The target is a bacterial DUF1788 domain-containing protein; the sequence shown may be only one of its domains.

Target sequence: MSKIDLLLQNYHKHVRTPWQTDAAAMQRVWFCIYDPHDELNLRTKLEEFELATLQSSKKWTQYDLTDSFAEWLSGHKYAEQYFKNPSLLNTILADYKSYLVNIISQQIKESQADGNTVLALYGVGSLFGFLKVKELVEKVAPLVPGRLVVFFPGTHENNTYRLLDGYDGWGYLAVPITSEKEL

Starting binder: MIEEIIENIREEIKKEAKKYKKDKKKVIKVALKLILDSIWDIAIEDSKHKSPEEPPITRDEFKELRQKVFYEFFDAIYDILKEVPPEEFEEEE

Folding the sequences together gives this model.
């Protein structure tokens, strides 16, 4: 049984457990933590995560962040200038974050996500070096009426998420789902 | 070694860009996807040489790698974009 199969089992146990209806936004965030080397296996099994969600009488919508930087910068009116001087990209990363929040907000609206809907974000490895996942999640979580599930390529040890500069500061409120033990 | 990776990516960008010679935005998009995929692959491969308690690559290290790789690809992207016709892109063939 692969690590992703174990992750799926633990996800299924978590999603079928009754959801608290009055939880704060960050308490409704789940991190599905996987080994970055398993990215392809995770991608091939995303439909199984959706099926487990539907079998638990919950709805599913998803957004792939993998190409979001390329989509954003290729449409930027000053894209060629940033190729000449890439250090200037740091001055506009706030605009990139706003772009991400906007397209995710559109996905929430278009899918008609409600209090029984999982919004799954994957491809967050593409944010590494541009934005911390925490920074995006803090803006997105209040917009998600049900549950925000983030597929996070990294490790989790002693309440510490490691991929984006090591200690990302995710504390008690977000729920880690790993492949190591059942809940 | 990064130079060898950059040269292989440069050739792949040229190959893919010819498919989109009518659309400068698509040329830029394809080039960025290939560049970022390669940077991420390097970071993943580097993590095999680190202890489990360390991140695969720090934010500062990745930022430096990203800047270096973008700078190295500047002339390749610009050369491809110069091959895109300056007028409209509906073309004959």
């Amino acid at each position: 049984m692969s690590k992703i199969d174990l992750l799926l089992q633990n996800y299924h146990k978590h999603v079928r457990t009754p959801w608290q209806t009055d939880a704060a936004a960050m308490q409704r965030v789940w991190f599905c933590i996987y080994d970055p080397h398993d990215e392809l296996n995770l991608r091939t099994k995303l439909e199984e995560f959706e099926l487990a969600t539907l079998q638990s009488s919950k709805k599913w919508t998803q957004y792939d962040l993998t190409d979001s930087f390329a989509e954003w910068l290729s449409g930027h009116k000053y894209a060629e200038q940033y190729f000449k001087n890439p250090s200037l990209l740091n001055t506009i990363l706030a605009d990139y974050k706003s772009y991400l929040v906007n397209i995710i907000s559109q996905q929430i609206k278009e899918s008609q996500a409600d209090g029984n809907t999982v919004l799954a974000l994957y491809g967050v490895g593409s944010l590494f070096g541009f934005l911390k996942v925490k920074e995006l999640v803090e803006k997105v979580a209040p917009l998600v009426p049900g549950r925000l599930v983030v597929f996070f390529p990294g490790t989790h040890e002693n309440n510490t998420y490691r991929l984006l500069d090591g200690y990302d500061g995710w504390g008690y409120l977000a729920v880690p789902i790993t492949s190591e033990k059942e809940l | 070694m990064i130079e060898e990776i950059i040269e292989n990516i440069r050739e792949e960008i040229k190959k893919e860009a010819k498919k989109y010679k009518k659309d400068k935005k698509k040329v830029i998009k394809v080039a960025l996807k290939l560049i970022l995929d390669s940077i991420w692959d390097i970071a993943i491969e580097d993590s095999k040489h680190k202890s489990p308690e360390e991140p695969p690559i720090t934010r500062d290290e990745f930022k430096e790698l990203r800047q270096k790789v973008f700078y190295e690809f500047f002339d390749a992207i610009y050369d491809i974009l110069k091959e895109v016709p300056p007028e409209e892109f509906e073309e004959e063939e």

Everything below, structures and outcomes alike, is computed from predicted models of the interface; nothing here has been measured.

### Design 1: L36I/E53Q/Y78R

Three changes go into the starting binder. L36, on the binder's helix 2, sits against the target's F69 and F130. Y78, on helix 3, lies against K84. E53, in the loop between those helices, has no steady partner. Seemingly, the L36I/E53Q/Y78R variant's predicted affinity for the target, compared with that of the running best, is about the same, so the starting binder stays in place. I36 keeps both aromatic neighbors and adds S126, while R78 loses K84 and the binder's K25 lets go of G75. Isoleucine is as greasy as leucine and much the same size, which probably explains why position 36 accepts it.

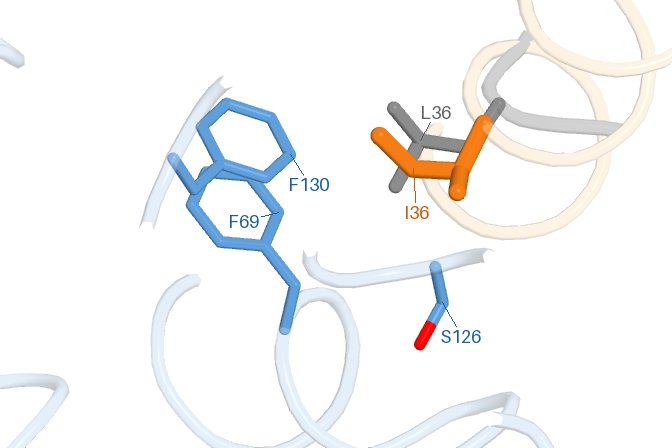
L36I in close-up, with the old side chain in gray, the new one in orange and the target's F69, S126 and F130 in blue. Each close-up shows one of several predicted models, with close polar atoms joined by dashes; a bond that most other predictions lack is treated as absent in the text.

### Design 2: S47Y/F70S/F74I

Two of these changes fall on helix 3, where F70 covers the target's F69, P86 and L89, and F74 covers F83 and K84. The third is at S47, on helix 2, which only grazes H37. Engineered into the running best, the S47Y/F70S/F74I mutation is predicted to loosen binding to the target, and by a large margin; the starting binder is kept. The model no longer places the binder reliably, so there are no new contacts to read. Serine is small and polar where F70 was large and greasy, a likely part of the problem, though the three changes can't be separated.

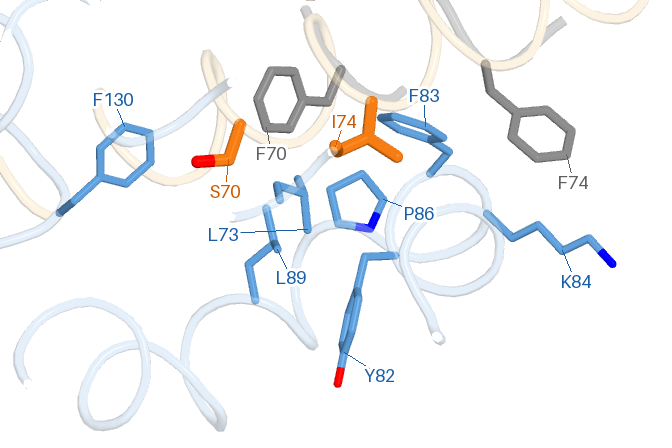
F70S and F74I, with the variant laid onto the earlier design's pose, near the target's L73, Y82, F83, K84, P86, L89 and F130.

### Design 3: K29D/F74M

K29, on helix 2, rests on the target's A70 and E71 and forms a salt bridge with E71. F74, on helix 3, again starts out against F83 and K84. Following K29D/F74M, the target is predicted to be bound far worse than by the running best, which remains the starting binder. Once more the modelled placement can't be trusted. An aspartate at 29 would bring negative charge toward the negative E71, a plausible reason for the drop, but F74M may share the blame.

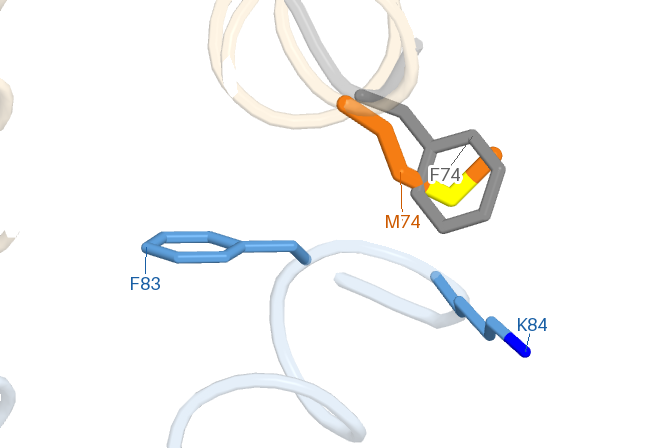
F74M beside the target's F83 and K84.

### Design 4: T58L/I77L

T58, in the loop before helix 3, just brushes the target's F128 and D165. I77, on helix 3, sits against F83. The predicted interaction between the target and the T58L/I77L variant benefits plainly, and both changes are carried forward into a new running best. L77 keeps F83, while L58 settles on no steady partner. Elsewhere, the binder's A43 gains F128 and K25 loses G75. These contacts don't clearly explain the gain, nor do they say which leucine matters more.

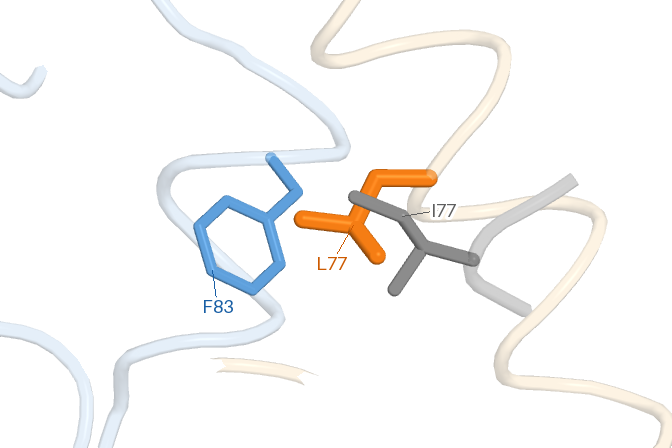
I77L beside the target's F83.

### Design 5: L32N/L36M/K48Y

All three changes are on helix 2. L32 nestles among the target's A70, L73 and F83, L36 lies against F69 and F130, and K48 touches H37. It is the L32N/L36M/K48Y variant whose binding to the target is assessed here, and that binding is predicted to be far weaker than that of the running best, which is unchanged. The binder's position is too uncertain to give contacts. Asparagine's polar side chain probably suits the greasy surroundings of position 32 poorly, but the other two changes could also contribute.

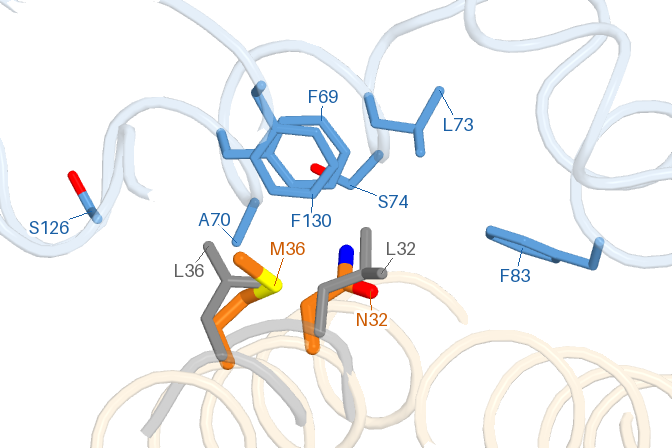
L32N and L36M, with the variant laid onto the earlier design's pose, near the target's F69, A70, L73, S74, F83, S126 and F130.

### Design 6: S47D/R66Y

In the running best, S47 on helix 2 touches the target's L164, and R66 on helix 3 rests on G129. Seemingly, the S47D/R66Y variant's predicted affinity for the target, compared with that of the running best, is about the same, and neither change is kept. D47 now makes only a glancing contact with H37, and Y66 finds no steady partner. Each original residue had just one target neighbor, so there was perhaps little to lose at either place.

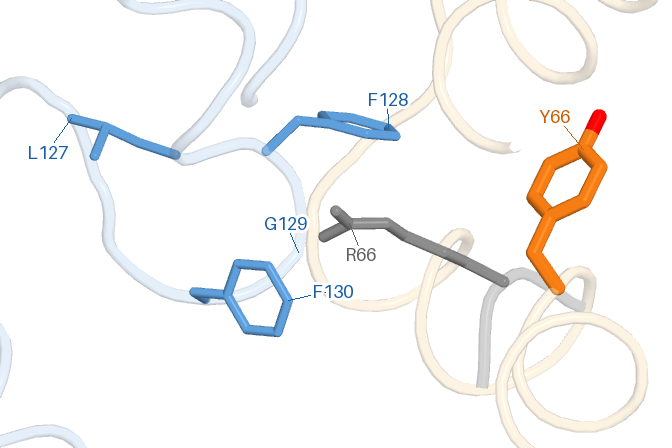
R66Y near the target's L127, F128, G129 and F130.

### Design 7: R66L/L77R/Y78E/E92Q

Three changes sit on helix 3: R66 touches the target's G129, L77 touches F83, and Y78 spans F83 and K84. E92, near the binder's end, contacts nothing steadily. Engineered into the running best, the R66L/L77R/Y78E/E92Q mutation is predicted to loosen binding to the target, so the running best holds. The binder shifts on the surface. L66 reaches F130, but R77 and E78 lose their partners. A31 gains F83, F74 gains K84, and F70 swaps F130 for P86, while K25 loses S74 and A43 loses F128. Putting a charged arginine in place of leucine beside F83 is a likely cost, though not an isolated one.

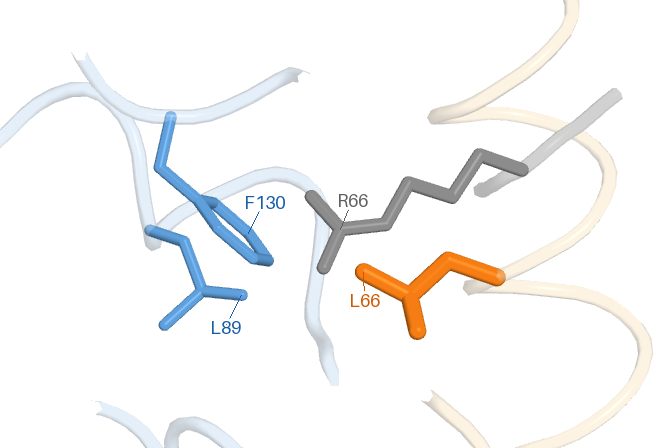
R66L, with the old binder laid onto the new pose, near the target's L89 and F130.

### Design 8: K24D/L32V

Both changes are on helix 2. K24 pairs with the target's E80 through a salt bridge, and L32 sits among A70, L73 and F83. Following K24D/L32V, the target is predicted to be bound far worse than by the running best, which is retained. No dependable placement emerges. Aspartate would set like charge against E80, which probably hurts; whether the shorter valine adds to the damage can't be told from this pair.

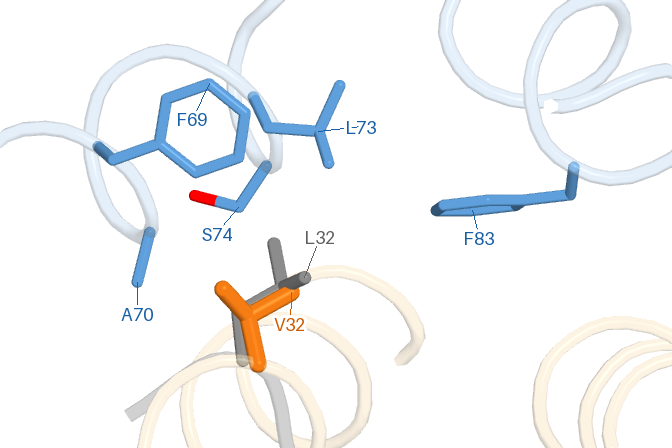
L32V near the target's F69, A70, L73, S74 and F83.

### Design 9: I28V/K33R/F70L/L77I

On helix 2, I28 lies against the target's S74 and F83, and K33 forms a salt bridge with D67. On helix 3, F70 meets F130 and L77 meets F83. The predicted interaction between the target and the I28V/K33R/F70L/L77I variant suffers, and none of the four changes is adopted. V28, L70 and I77 all keep their old partners, and R33 keeps the salt bridge but touches D67 less closely. K24 also loses some of its contact with E80. With so much preserved, the contacts explain the drop only in part; smaller side chains at 28 and 70 may simply fill less space.

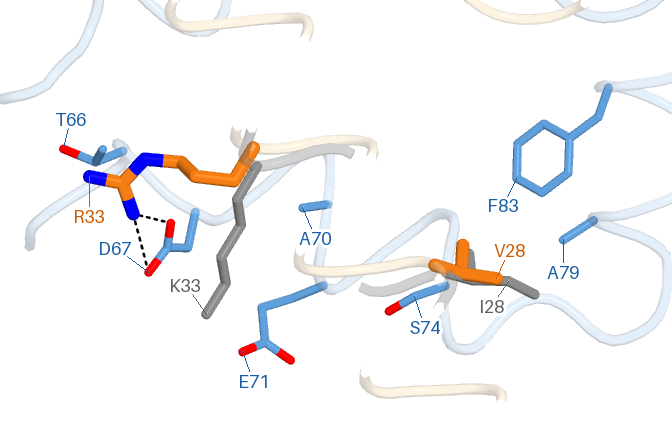
K33R and I28V near the target's T66, D67, A70, E71, S74, A79 and F83.

### Design 10: K29L/F62L/R66Q/E92L

K29, on helix 2, touches the target's A70 and E71 and has a salt bridge with the latter. On helix 3, F62 lies against F128 and R66 against G129. E92 has no steady contact. It is the K29L/F62L/R66Q/E92L variant whose binding to the target is assessed here, and that binding is predicted to be about on par with that of the running best, which is not replaced. L29 gives up the salt bridge but keeps A70 and E71 and adds S74. L62 and Q66 hold their neighbors. The extra contact from leucine may offset the lost charge pairing.

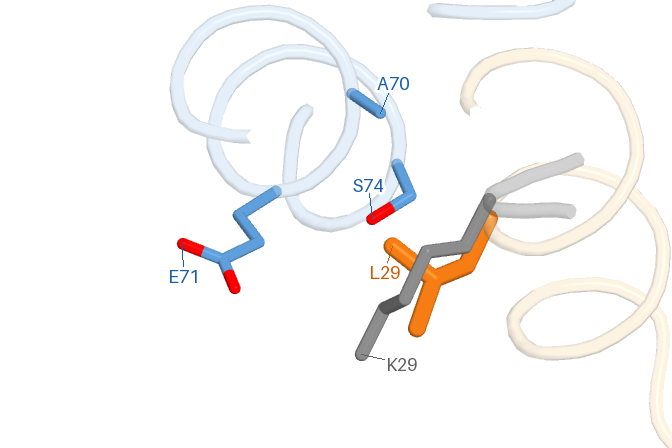
K29L near the target's A70, E71 and S74.

### Design 11: L32I/I44H/K50H/F74N

Helix 2 takes three changes: L32 sits among the target's A70, L73 and F83, I44 touches P36, H37 and L164, and K50 forms a salt bridge with D165. On helix 3, F74 covers Y82, F83 and P86. Seemingly, the L32I/I44H/K50H/F74N variant's predicted affinity for the target, compared with that of the running best, is lower, so the running best stays. I32 adds F69 and S74. H44 keeps its neighbors and hydrogen-bonds to H37, while H50 hydrogen-bonds to D165. N74 retains F83, meets K84 and hydrogen-bonds to its backbone, but loses Y82 and P86. F70 gains F83 and P86; I28 and L81 lose F83. New polar contacts evidently don't compensate, perhaps because asparagine lacks phenylalanine's greasy bulk.

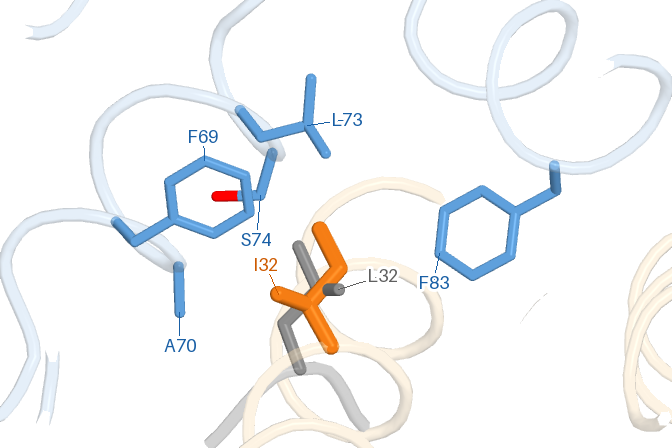
L32I near the target's F69, A70, L73, S74 and F83.

### Design 12: K25Q/K48L/F74I/L81H

K25 and K48, on helix 2, touch the target's S74 and H37 respectively. On helix 3, F74 covers Y82, F83 and P86, and L81 rests on E80 and F83. Engineered into the running best, the K25Q/K48L/F74I/L81H mutation is predicted to loosen binding to the target greatly, and the running best is untouched. Q25 and L48 keep their partners and I74 loses only Y82, but H81 loses both of its own, and K24 loses some contact with E80. Less greasy cover around F83 may contribute, yet the surviving contacts don't account for so large a fall.

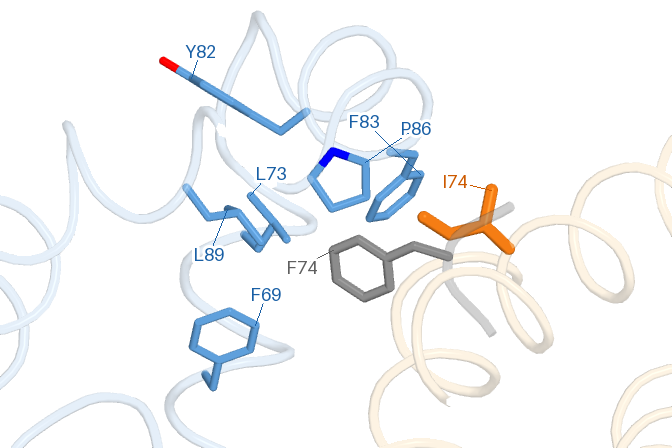
F74I near the target's F69, L73, Y82, F83, P86 and L89.

### Design 13: K24N/L32R/K48E/R66Q

On helix 2, K24 has its salt bridge with the target's E80, L32 fills the space by A70, L73 and F83, and K48 touches H37. R66, on helix 3, rests on G129. Following K24N/L32R/K48E/R66Q, the target is predicted to be bound far worse than by the running best, which carries on unchanged. The model again gives no placement worth reading. A charged arginine among greasy neighbors at position 32 is a likely culprit, though three other changes came with it.

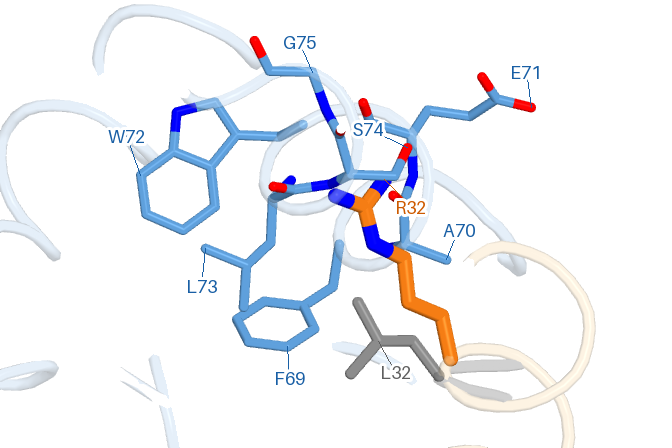
L32R, with the variant laid onto the earlier design's pose, near the target's F69, A70, E71, W72, L73, S74 and G75.

### Design 14: K33W/S47H/F62M

K33, on helix 2, forms a salt bridge with the target's D67, and S47, further along, touches L164. F62, on helix 3, lies against F128. The predicted interaction between the target and the K33W/S47H/F62M variant suffers, and the running best is kept. W33 makes a hydrogen bond to D67, H47 does the same with D165, and M62 stays on F128, while W40 loses L163. Tryptophan carries no positive charge to balance D67, which may be part of the cost.

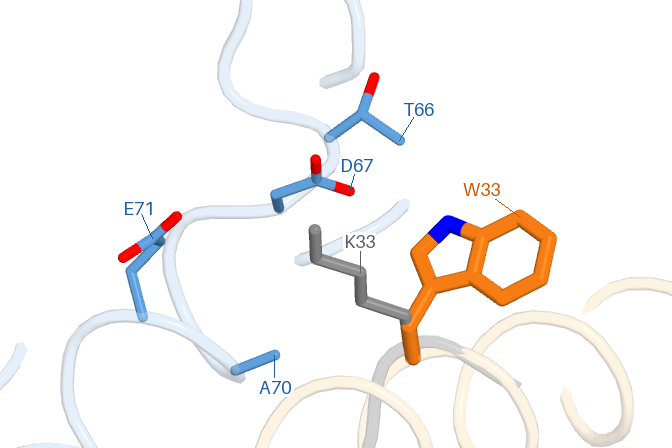
K33W near the target's T66, D67, A70 and E71.

### Design 15: P56Y/F62Q/R66H

P56, in the loop before helix 3, just reaches the target's D165. On helix 3, F62 lies against F128 and R66 against G129. It is the P56Y/F62Q/R66H variant whose binding to the target is assessed here, and that binding is predicted to be stronger than that of the running best. All three changes are carried forward. H66 hydrogen-bonds to the backbone of F128 and touches F128, G129 and F130. Q62 keeps F128 and adds D165, Y56 skims R162, and L32 gains S74. The polar side chains at 62 and 66 probably suit this mix of backbone and acid, though no single change can claim the gain.

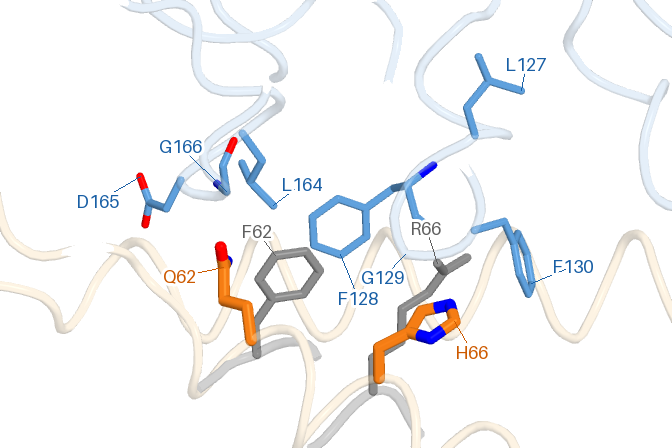
R66H and F62Q near the target's L127, F128, G129, F130, L164, D165 and G166.

### Design 16: L32M/P55D/L81N

L32, on helix 2, now touches the target's A70, L73, S74 and F83. L81, on helix 3, covers E80 and F83, and P55, in the loop, has no steady contact. Seemingly, the L32M/P55D/L81N variant's predicted affinity for the target, compared with that of the running best, is far lower, and the running best survives. The binder can't be placed with confidence. Polar asparagine is probably a poor replacement for leucine beside F83, but L32M may matter as much.

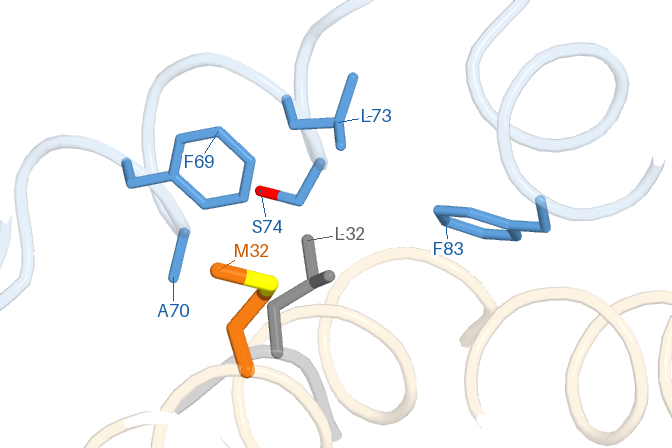
L32M, with the variant laid onto the earlier design's pose, near the target's F69, A70, L73, S74 and F83.

### Design 17: Y56E/R59Y/E92L

Y56 and R59 share the loop before helix 3: the first skims the target's R162, the second rests on D165. E92 remains without a steady partner. Engineered into the running best, the Y56E/R59Y/E92L mutation is predicted to roughly preserve binding to the target, so nothing is carried forward. Y59 moves from D165 to Y167, and E56 also comes near Y167. One modest loop contact replaces another, which fits the level result.

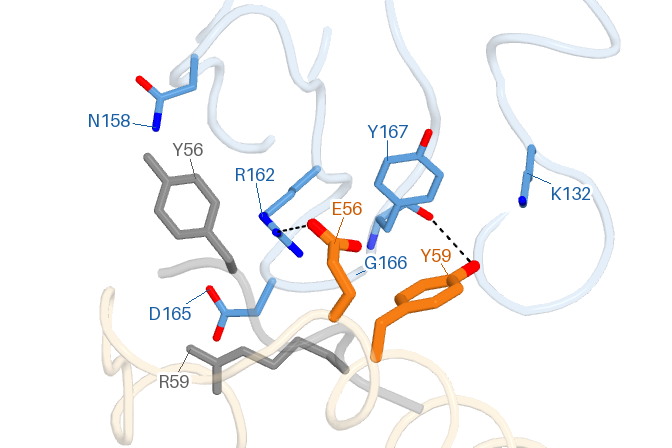
R59Y and Y56E near the target's K132, N158, R162, D165, G166 and Y167.

### Design 18: K50N/R59Y/Y71E/D75L

K50, at the end of helix 2, grazes the target's D165, and R59, in the loop, rests on it. On helix 3, Y71 lies against P86 and S87, while D75 only skims F83, K84 and P86. Following K50N/R59Y/Y71E/D75L, the target is predicted to be bound better than by the running best, and all four changes are kept. L75 sits firmly on K84 and P86, and E71 keeps P86. N50 and Y59 have no steady partner, but Y56 now hydrogen-bonds to D35 and touches P36 and L164. In exchange, L32 loses S74, Q62 loses F128, and H66 loses its hydrogen bond to the F128 backbone. Greasy leucine probably suits P86 better than charged aspartate did, though the loop's rearrangement may matter too.

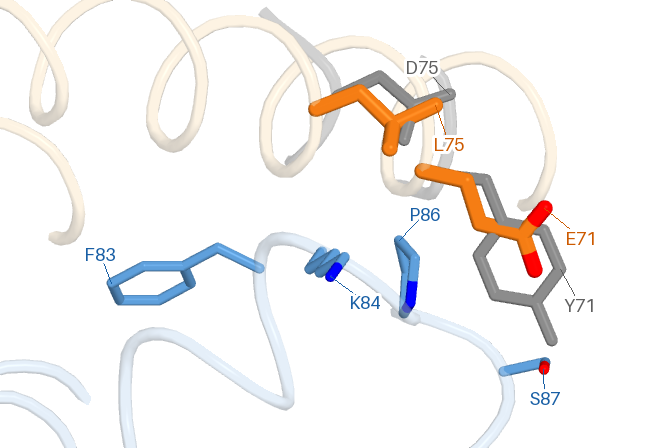
Y71E and D75L near the target's F83, K84, P86 and S87.

### The final binder

The last design is the overall best, predicted to bind far better than the starting binder, with a confidently modelled interface. It carries K50N, P56Y, T58L, R59Y, F62Q, R66H, Y71E, D75L and I77L.

Final binder: MIEEIIENIREEIKKEAKKYKKDKKKVIKVALKLILDSIWDIAIEDSKHNSPEEPYILYDEQKELHQKVFEEFFLALYDILKEVPPEEFEEEE

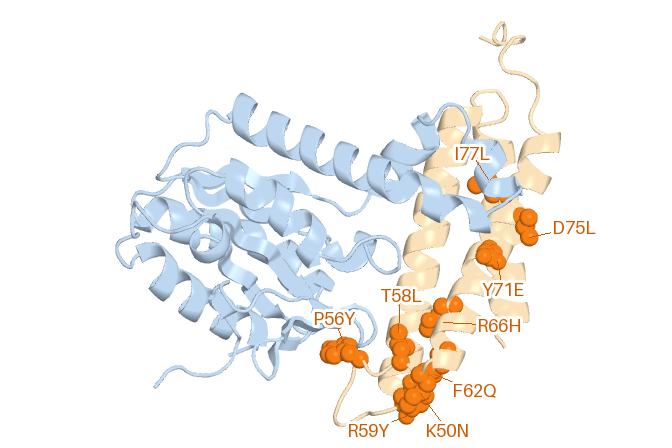
The whole final complex, with the target in pale blue, the binder in pale orange, and the side chains that differ from the start as orange spheres.

### What this target wants from a binder

The predictions favor a greasy helix 2 edged with positive charge. K24, K29 and K33 pair with the target's E80, E71 and D67. Acid at 24 or 29 appears only in designs that fall far behind, and neither arginine nor tryptophan at 33 comes with a gain. Leucine at 29 seems tolerable, so that salt bridge may be replaceable.

Leucine looks best at 32, among A70, L73 and F83: asparagine, valine, arginine and methionine all appear in far weaker designs, and isoleucine in a weaker one, always with other changes. Position 36 accepts isoleucine. W40, never varied, covers G125, F128, P153, L163 and L164.

On helix 3, the predictions favor large, greasy side chains around F83 and P86. Keep phenylalanine at 74, since isoleucine, methionine and asparagine there all accompany losses. Leucine serves at 75, 77 and 81; avoid charge at 77 and polar replacements at 81. Position 66 is more forgiving, and histidine there came with a gain, though its hydrogen bond is gone from the final model. In the loop, tyrosine at 56 can reach D35, P36, T155 and L164.

Because every design combined several changes, these are preferences to test one at a time, not settled rules.